# Minibinder variants against a bacterial dinitrogenase iron-molybdenum cofactor biosynthesis domain-containing protein

Target sequence: MKIAVTATGTTPESPLDARFGRAAYFLVFDPDTKTWETVENTQNLNAAQGAGIQSAQNVIRSGARFVITGGHCGPKAFEVLRVAGVNVYSSDAPSVAEALRLFQAGELEWVESADVEGHWA

Starting binder sequence: SSKEEALDVVVSFLTNEEKYEKIRKIIEEMKKEKKIDKKKLVKFFRSYYPSLSDEVLEYTIIFFLIFLADSMKQDDEMIKQLLAQ

Computed backbone of the complex, before any changes:
Amino acid sequence: MKIAVTATGTTPESPLDARFGRAAYFLVFDPDTKTWETVENTQNLNAAQGAGIQSAQNVIRSGARFVITGGHCGPKAFEVLRVAGVNVYSSDAPSVAEALRLFQAGELEWVESADVEGHWA
Amino acid sequence: SSKEEALDVVVSFLTNEEKYEKIRKIIEEMKKEKKIDKKKLVKFFRSYYPSLSDEVLEYTIIFFLIFLADSMKQDDEMIKQLLAQ
């Protein structure tokens, strides 16, 4: 199952983006092929009306079943991901590659609710 | 998948100015009344996309209700109750 990670750049050495809804990129790892795909998370004029939802759309379209975010996942984006069956994880790892390593080791915290203070999109 | 297709429908209305204008009055009415009219949304999407499967339509409504919670900013509990149906 594919794992999406918020990223400020296009390589696994990039820092995680602290923003789920406005992350610059999602780096999507396929554990079956051991390959990365870069998903550009650009936003249009209507992003203020659905930025988090559009970001969730990009994750879902990538085929990811897990997403690792460096910070806030707003309650609407979280609910879209949850309804779509995408599990959300949080990490303060310094890079996408390290966050993935921690996830695969079972060391990342599963986010059960988006109502925790400071987890707004 | 049906969830992917449904989300594509919702996002198309949120990001396309012409489509957004068709649903904007419905959204504004619901915001003014602080009441969600699920039946009006169902009727709207069925008329606009008559070929959608019932499953895709169901998720389209669910994702649009999630958007309305954000858009209303005032009553997340009301939206949670509607989604719990």
């Amino acid at each position: 199952m594919k794992i999406a990670v918020t990223a400020t750049g296009t390589t696994p050495e990039s820092p995680l983006d602290a923003r789920f809804g406005r992350a610059a990129y999602f780096l999507v790892f396929d554990p079956d092929t051991k390959t990365w795909e870069t998903v550009e998370n650009t936003q249009n004029l209507n992003a203020a009306q659905g930025a988090g939802i559009q970001s969730a759309q990009n994750v879902i379209r990538s085929g990811a079943r897990f997403v690792i975010t460096g910070g806030h996942c707003g309650p609407k984006a979280f609910e879209v991901l949850r309804v779509a069956g995408v599990n959300v994880y949080s990490s303060d790892a310094p890079s996408v590659a390290e966050a993935l390593r921690l996830f695969q080791a079972g060391e990342l915290e599963w986010v059960e609710s988006a109502d925790v203070e400071g987890h707004w999109a | 998948s049906s969830k992917e297709e449904a989300l594509d429908v919702v996002v198309s209305f949120l990001t396309n100015e012409e489509k957004y204008e068709k649903i904007r009055k419905i959204i504004e009415e619901m915001k003014k009344e602080k009441k969600i009219d699920k039946k009006k949304l169902v009727k709207f999407f069925r008329s606009y996309y008559p070929s959608l499967s019932d499953e895709v339509l169901e998720y389209t409504i669910i994702f649009f209700l999630i958007f309305l919670a954000d858009s209303m900013k005032q009553d997340d509990e009301m939206i949670k109750q509607l989604l719990a149906q």

All structures and binding outcomes were computed, not measured.

## Helices 1 and 4 of the binder

Trial 1 made the substitution E4Q in helix 1, where the binder's Glu4 rested against target Arg61. The change was predicted to be neutral, and the starting design remained the reference, meaning the best design so far. Gln4 kept the contact, which suggested that a negative charge was dispensable here.

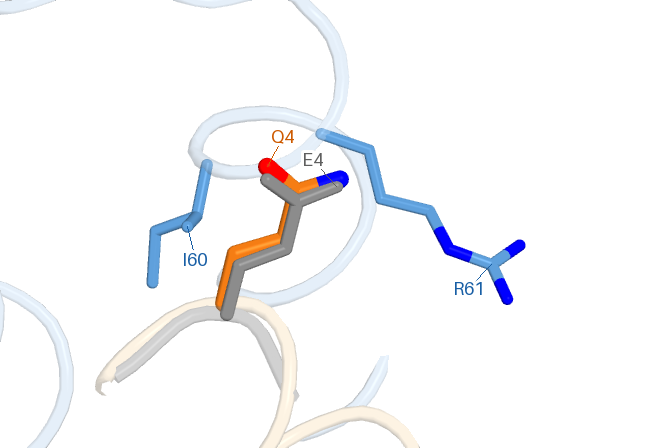
E4Q beside target Ile60 and Arg61, with the old side chain in gray, the new one in orange and target residues in blue. Dashes in these pictures mark polar contacts in a single prediction; a bond that most other predictions lack is treated as absent in the text.

Trial 2 introduced L57A at a helix 4 position with no stable target contact. Predicted to be strongly beneficial, it became part of the reference. Ala57 also stayed off the interface, but binder Glu4 now reached target Ile60. The backbones of binder Phe67 and Ala69 formed hydrogen bonds to target Lys76, while binder Asp70 stopped packing against that lysine. The smaller side chain may have let the binder's helices settle into a better fit.

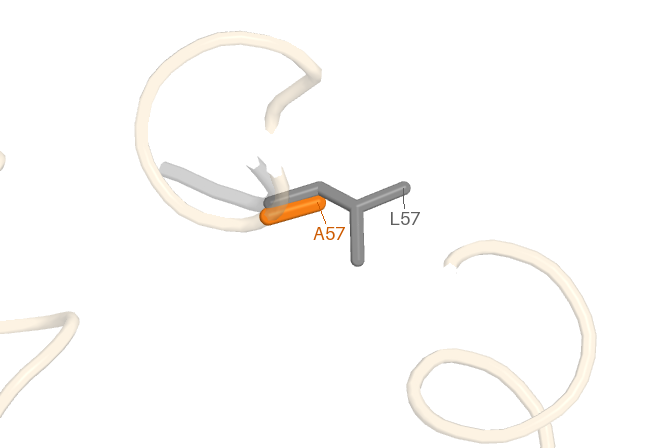
L57A, with no target residue near enough to be drawn.

In trial 3, F67E replaced a helix 4 ring that lay against target Gln49, Gly50 and Ile53. The predicted effect was neutral, and the substitution was not kept. Glu67 retained the Ile53 contact and the backbone bond to target Lys76. Binder Leu7 gained contacts with target Ile53 and Ile60, and binder Tyr20 hydrogen-bonded to target Gln49, perhaps offsetting the loss of the ring.

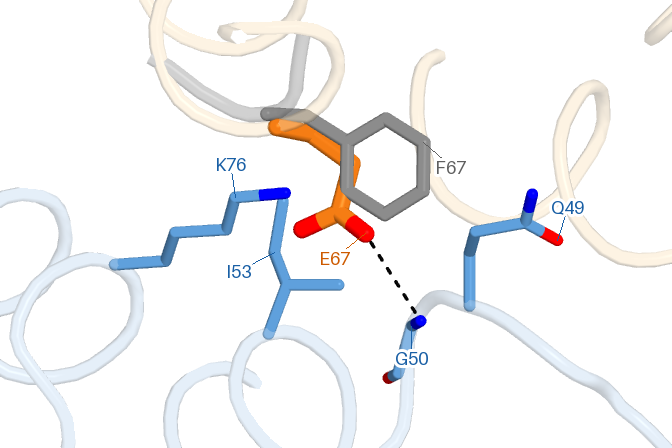
F67E with target Gln49, Gly50, Ile53 and Lys76.

Trial 4 tested E4L, at a glutamate that now touched target Ile60 and Arg61. This was predicted to be strongly deleterious. Leu4 touched only Arg61, and binder Ile66 lost contact with target Val80. Since glutamine had been tolerated, the site beside the charged arginine probably favored a polar side chain.

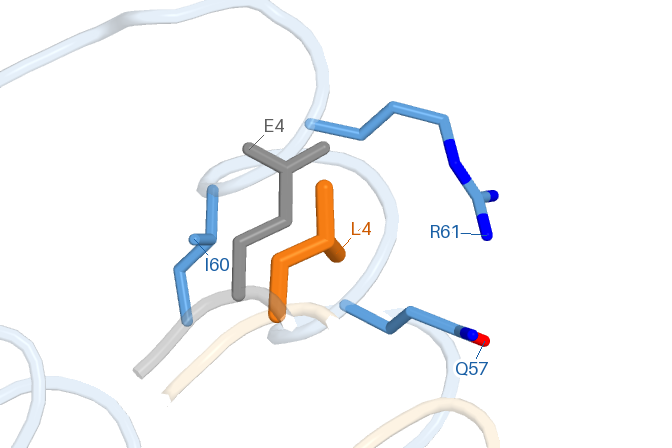
E4L with target Gln57, Ile60 and Arg61.

## Nonpolar contacts and the polar site at target Gln57 and Arg61

Trial 5 combined I62F, F63Y and M72W. In helix 4, binder Ile62 touched target Val83 and binder Phe63 touched target Val80 and Val83, while Met72 in helix 5 met target Trp120. The set was predicted to be strongly deleterious, and the complex could not be modeled reliably. Larger side chains may have crowded these nonpolar contacts, although no single substitution could be blamed.

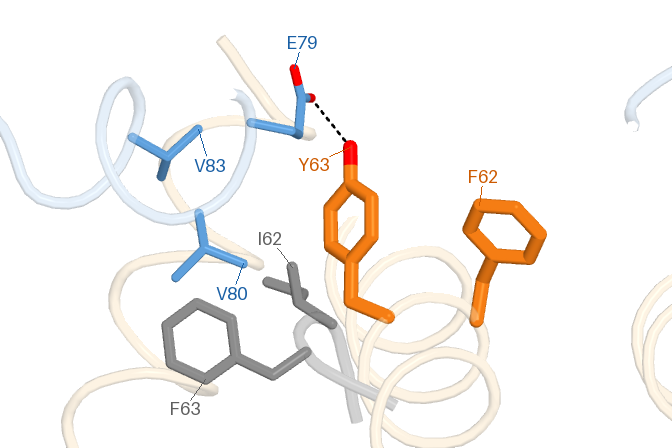
F63Y and I62F with target Glu79, Val80 and Val83.

Trial 6 made L14F, I62V and I79H, at binder residues that contacted target Leu45, Val83 and Trp120, respectively. A strongly deleterious effect was predicted, with no dependable placement of the binder. Each substitution altered the size or polarity of an aliphatic contact, so poorer packing was plausible, but their effects could not be separated.

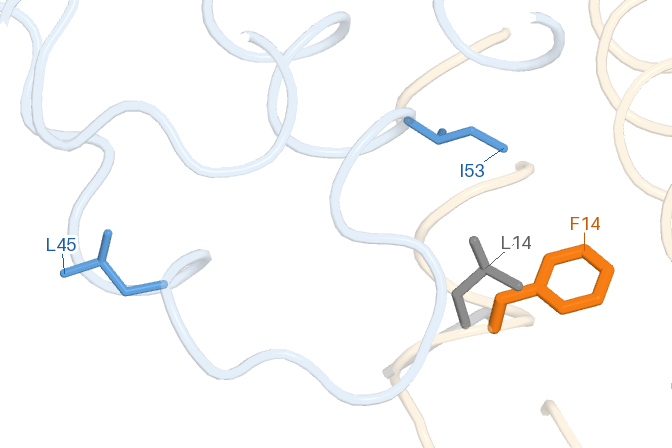
L14F with target Leu45 and Ile53.

Trial 7 tested D8L in helix 1, where binder Asp8 formed a hydrogen bond with target Gln57 and a salt bridge with target Arg61. On its own, this substitution was predicted to be strongly deleterious, and the binding geometry became uncertain. Leucine's side chain can make neither interaction, so the aspartate probably helped anchor the helix.

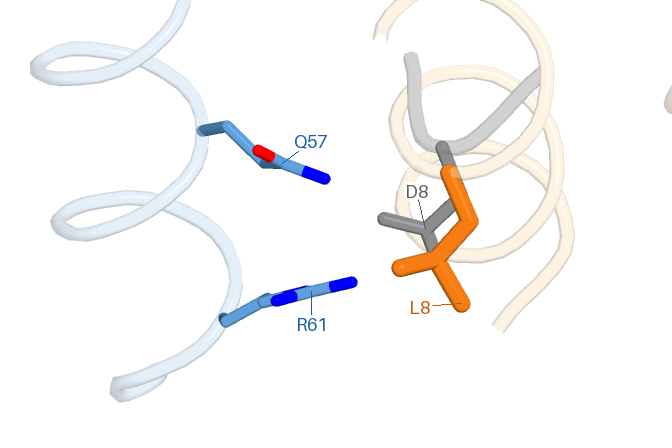
D8L laid onto the reference pose, with target Gln57 and Arg61.

Trial 8 brought together D8R, F67V and L83V. Binder Asp8 engaged target Gln57 and Arg61, binder Phe67 covered target Gln49, Gly50 and Ile53, and binder Leu83 grazed target Arg82 and Val83. The combination was predicted to be strongly deleterious and gave no trustworthy complex. Repulsion between the new arginine and target Arg61 would fit the preceding result, though the other substitutions may have contributed.

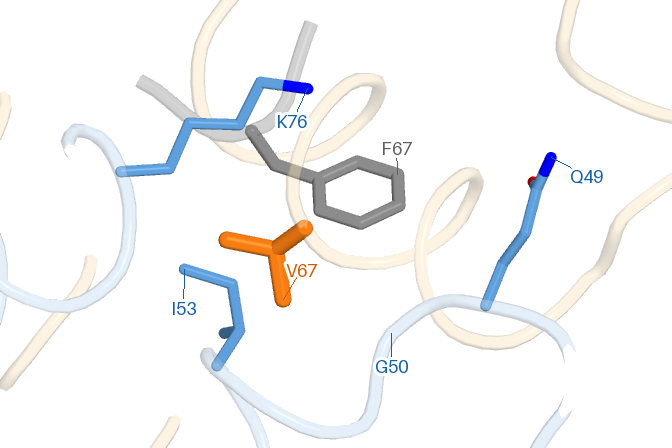
F67V with target Gln49, Gly50, Ile53 and Lys76.

In trial 9, E4Q, L14V and F67N changed the side chains facing target Ile60 and Arg61, target Leu45, and the patch around target Ile53, respectively. Together they were predicted to be strongly deleterious, leaving the binder's position unresolved. Because E4Q alone had been neutral in the starting design, lost nonpolar surface at binder position 14, position 67 or both seemed the likelier cause.

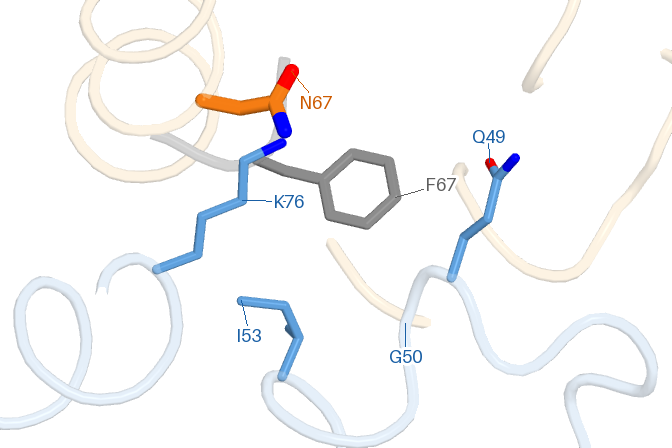
F67N laid onto the reference pose, with target Gln49, Gly50, Ile53 and Lys76.

## The ends of binder helices 1 and 4

Trial 10 combined K3P, F67L and L68F. Binder Lys3 touched target Ala84 and hydrogen-bonded to the backbone of target Val83. Binder Phe67 lay on the patch around target Ile53, and its neighbor Leu68 had no lasting target contact. The set was predicted to be beneficial, and all three substitutions joined the reference. Pro3 kept only the Ala84 contact, Leu67 kept Ile53 and the backbone bond to target Lys76, and Phe68 stayed off the interface. The contacts did not explain the gain.

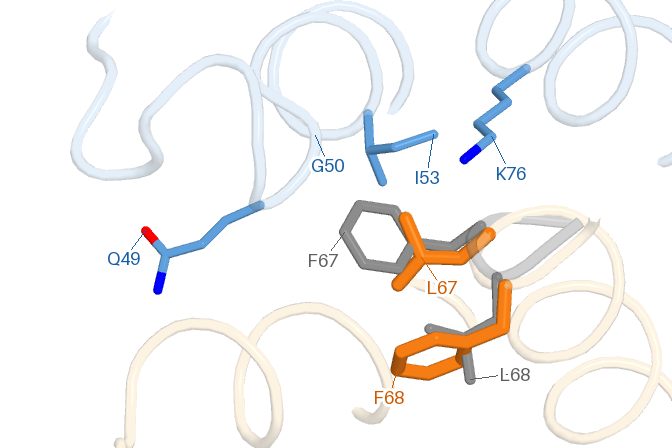
F67L and L68F with target Gln49, Gly50, Ile53 and Lys76.

Trial 11 made the reversion P3K, where binder Pro3 sat against target Ala84. It was predicted to be deleterious, even though Lys3 regained its hydrogen bond and also packed against target Val83. Proline was therefore preferred in this background, possibly because its rigid ring suits the first turn of a helix.

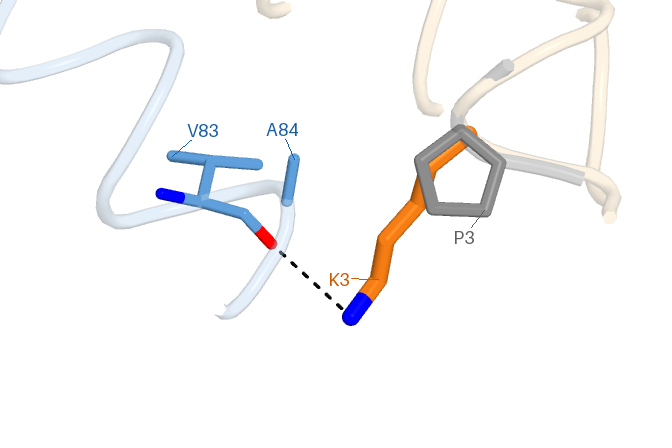
P3K with target Val83 and Ala84.

Trial 12 introduced T15N, N16D and L67H. Binder Thr15 and Leu67 touched target Leu45 and Ile53, respectively, while the binder's loop residue Asn16 had no consistent partner. The prediction was neutral, and the reference stood. Asn15 only brushed target Gln54, and His67 preserved the leucine's contacts. Binder Leu14 lost target Leu45, but binder Tyr20 gained packing and a hydrogen bond with target Gln49, which may have compensated.

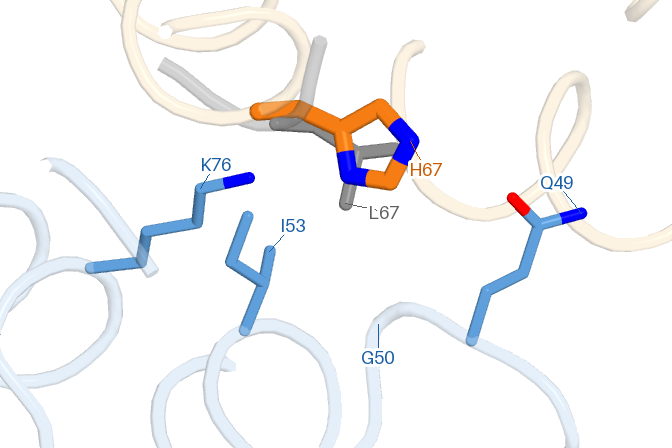
L67H with target Gln49, Gly50, Ile53 and Lys76.

## Around target Trp120 and Arg61

Trial 13 tested D75L in helix 5, where binder Asp75 made no sustained contact with the target. The substitution was predicted to be beneficial and was carried forward. Leu75 lay against target Trp120, binder Ala69 gained packing and a backbone hydrogen bond with the same tryptophan, and binder Met72 reached target Glu79. A nonpolar side chain probably suited the indole ring better than a carboxylate did.

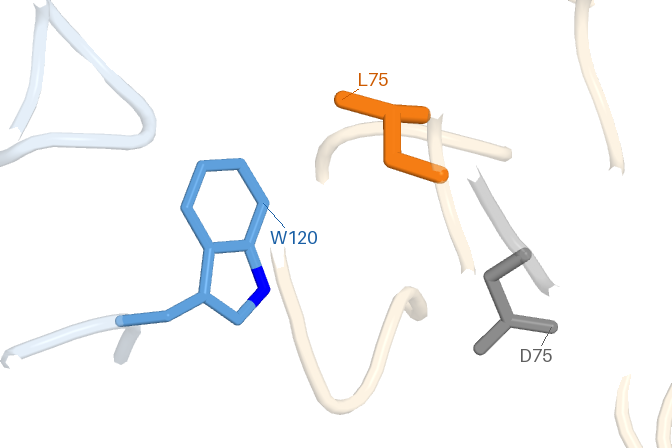
D75L with target Trp120.

Trial 14 placed aspartates at three sites through L14D, L67D and S71D. In the reference, binder Leu14 touched target Leu45, binder Leu67 retained only its backbone bond to target Lys76, and binder Ser71 skimmed target Trp120. The predicted effect was strongly deleterious. Asp14 lost the Leu45 contact, whereas Asp67 kept its bond and touched target Ile53, and Asp71 stayed at the fringe of Trp120. Target Ile60 exchanged its contact with binder Glu4 for one with binder Leu7. Lost packing at position 14 was a plausible cause, as was the added negative charge.

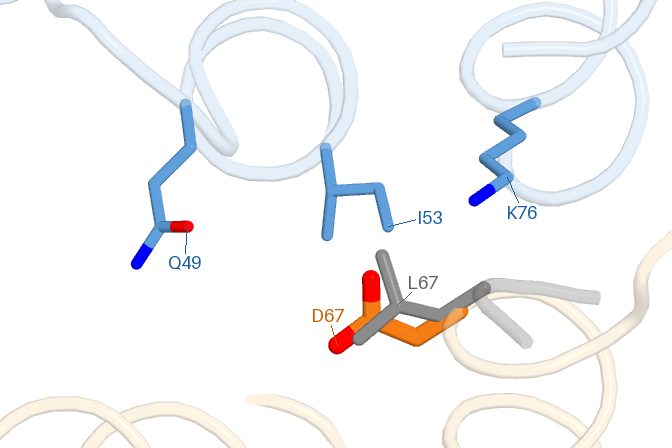
L67D with target Gln49, Ile53 and Lys76.

In trial 15, S71F replaced the serine in the loop between helices 4 and 5, which lightly touched target Trp120. This was predicted to be strongly deleterious, and no reliable binding arrangement emerged. The loop may have lacked room for a large ring or depended on serine for its shape.

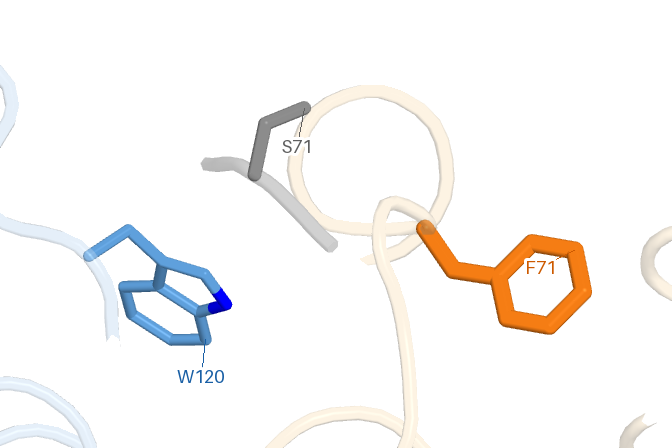
S71F laid onto the reference pose, with target Trp120.

Trial 16 made E4D, shortening the binder side chain that met target Ile60 and Arg61. It was predicted to be neutral and was not adopted. Asp4 gave up Ile60 but added a salt bridge with Arg61 and hydrogen bonding with target Gln57, which lost its contact with binder Val11. These changes apparently balanced, consistent with a site that accepted several polar residues.

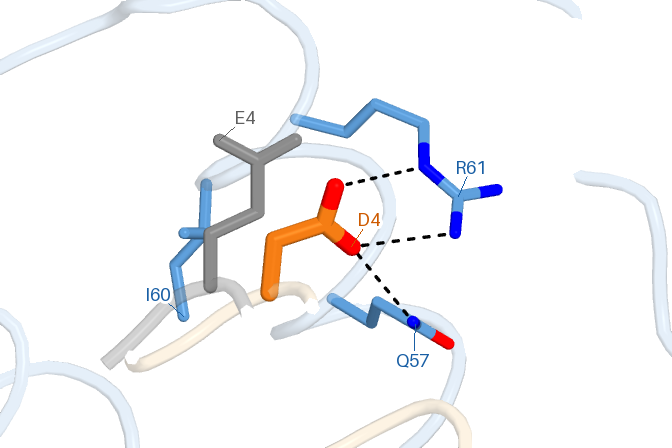
E4D with target Gln57, Ile60 and Arg61.

## The whole interface

The best design was the reference set in trial 13, carrying K3P, L57A, F67L, L68F and D75L. Relative to the start, these substitutions together were predicted to be strongly beneficial, and the interface was modeled with confidence.

Final binder sequence: SSPEEALDVVVSFLTNEEKYEKIRKIIEEMKKEKKIDKKKLVKFFRSYYPSLSDEVAEYTIIFFLILFADSMKQLDEMIKQLLAQ

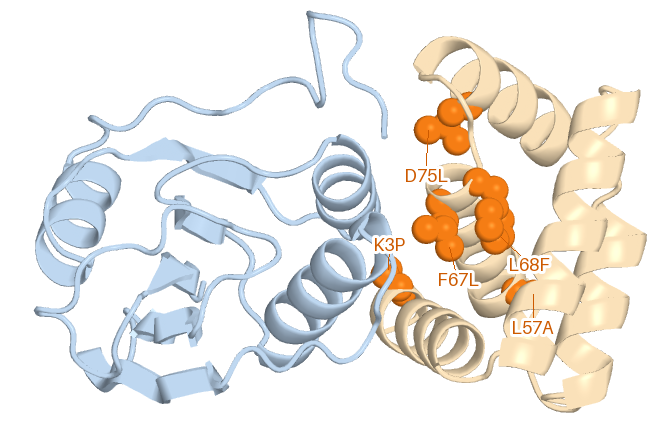
The final complex, with the target in pale blue, the binder in pale orange and side chains that differ from the start as orange spheres.

The predictions favored a polar anchor combined with nonpolar packing. The anchor was binder Asp8 at target Gln57 and Arg61, accompanied by glutamate, glutamine or aspartate at position 4. Binder Leu7, Tyr59, Ile62, Phe63 and Ile66 covered the surface around target Val80 and Val83, and binder Leu14 met target Leu45, although none was varied alone. Target Trp120 was best served by nonpolar Leu75 alongside the binder's Ala69 and Met72.

Elsewhere in the binder, the models preferred proline at position 3 and alanine at position 57. Position 67 bonded to target Lys76 through its backbone and accepted quite different side chains. The predictions argued against leucine at positions 4 or 8 and phenylalanine at position 71. Less directly, they disfavored changing Leu14 or enlarging the side chains at positions 62, 63 and 72 together.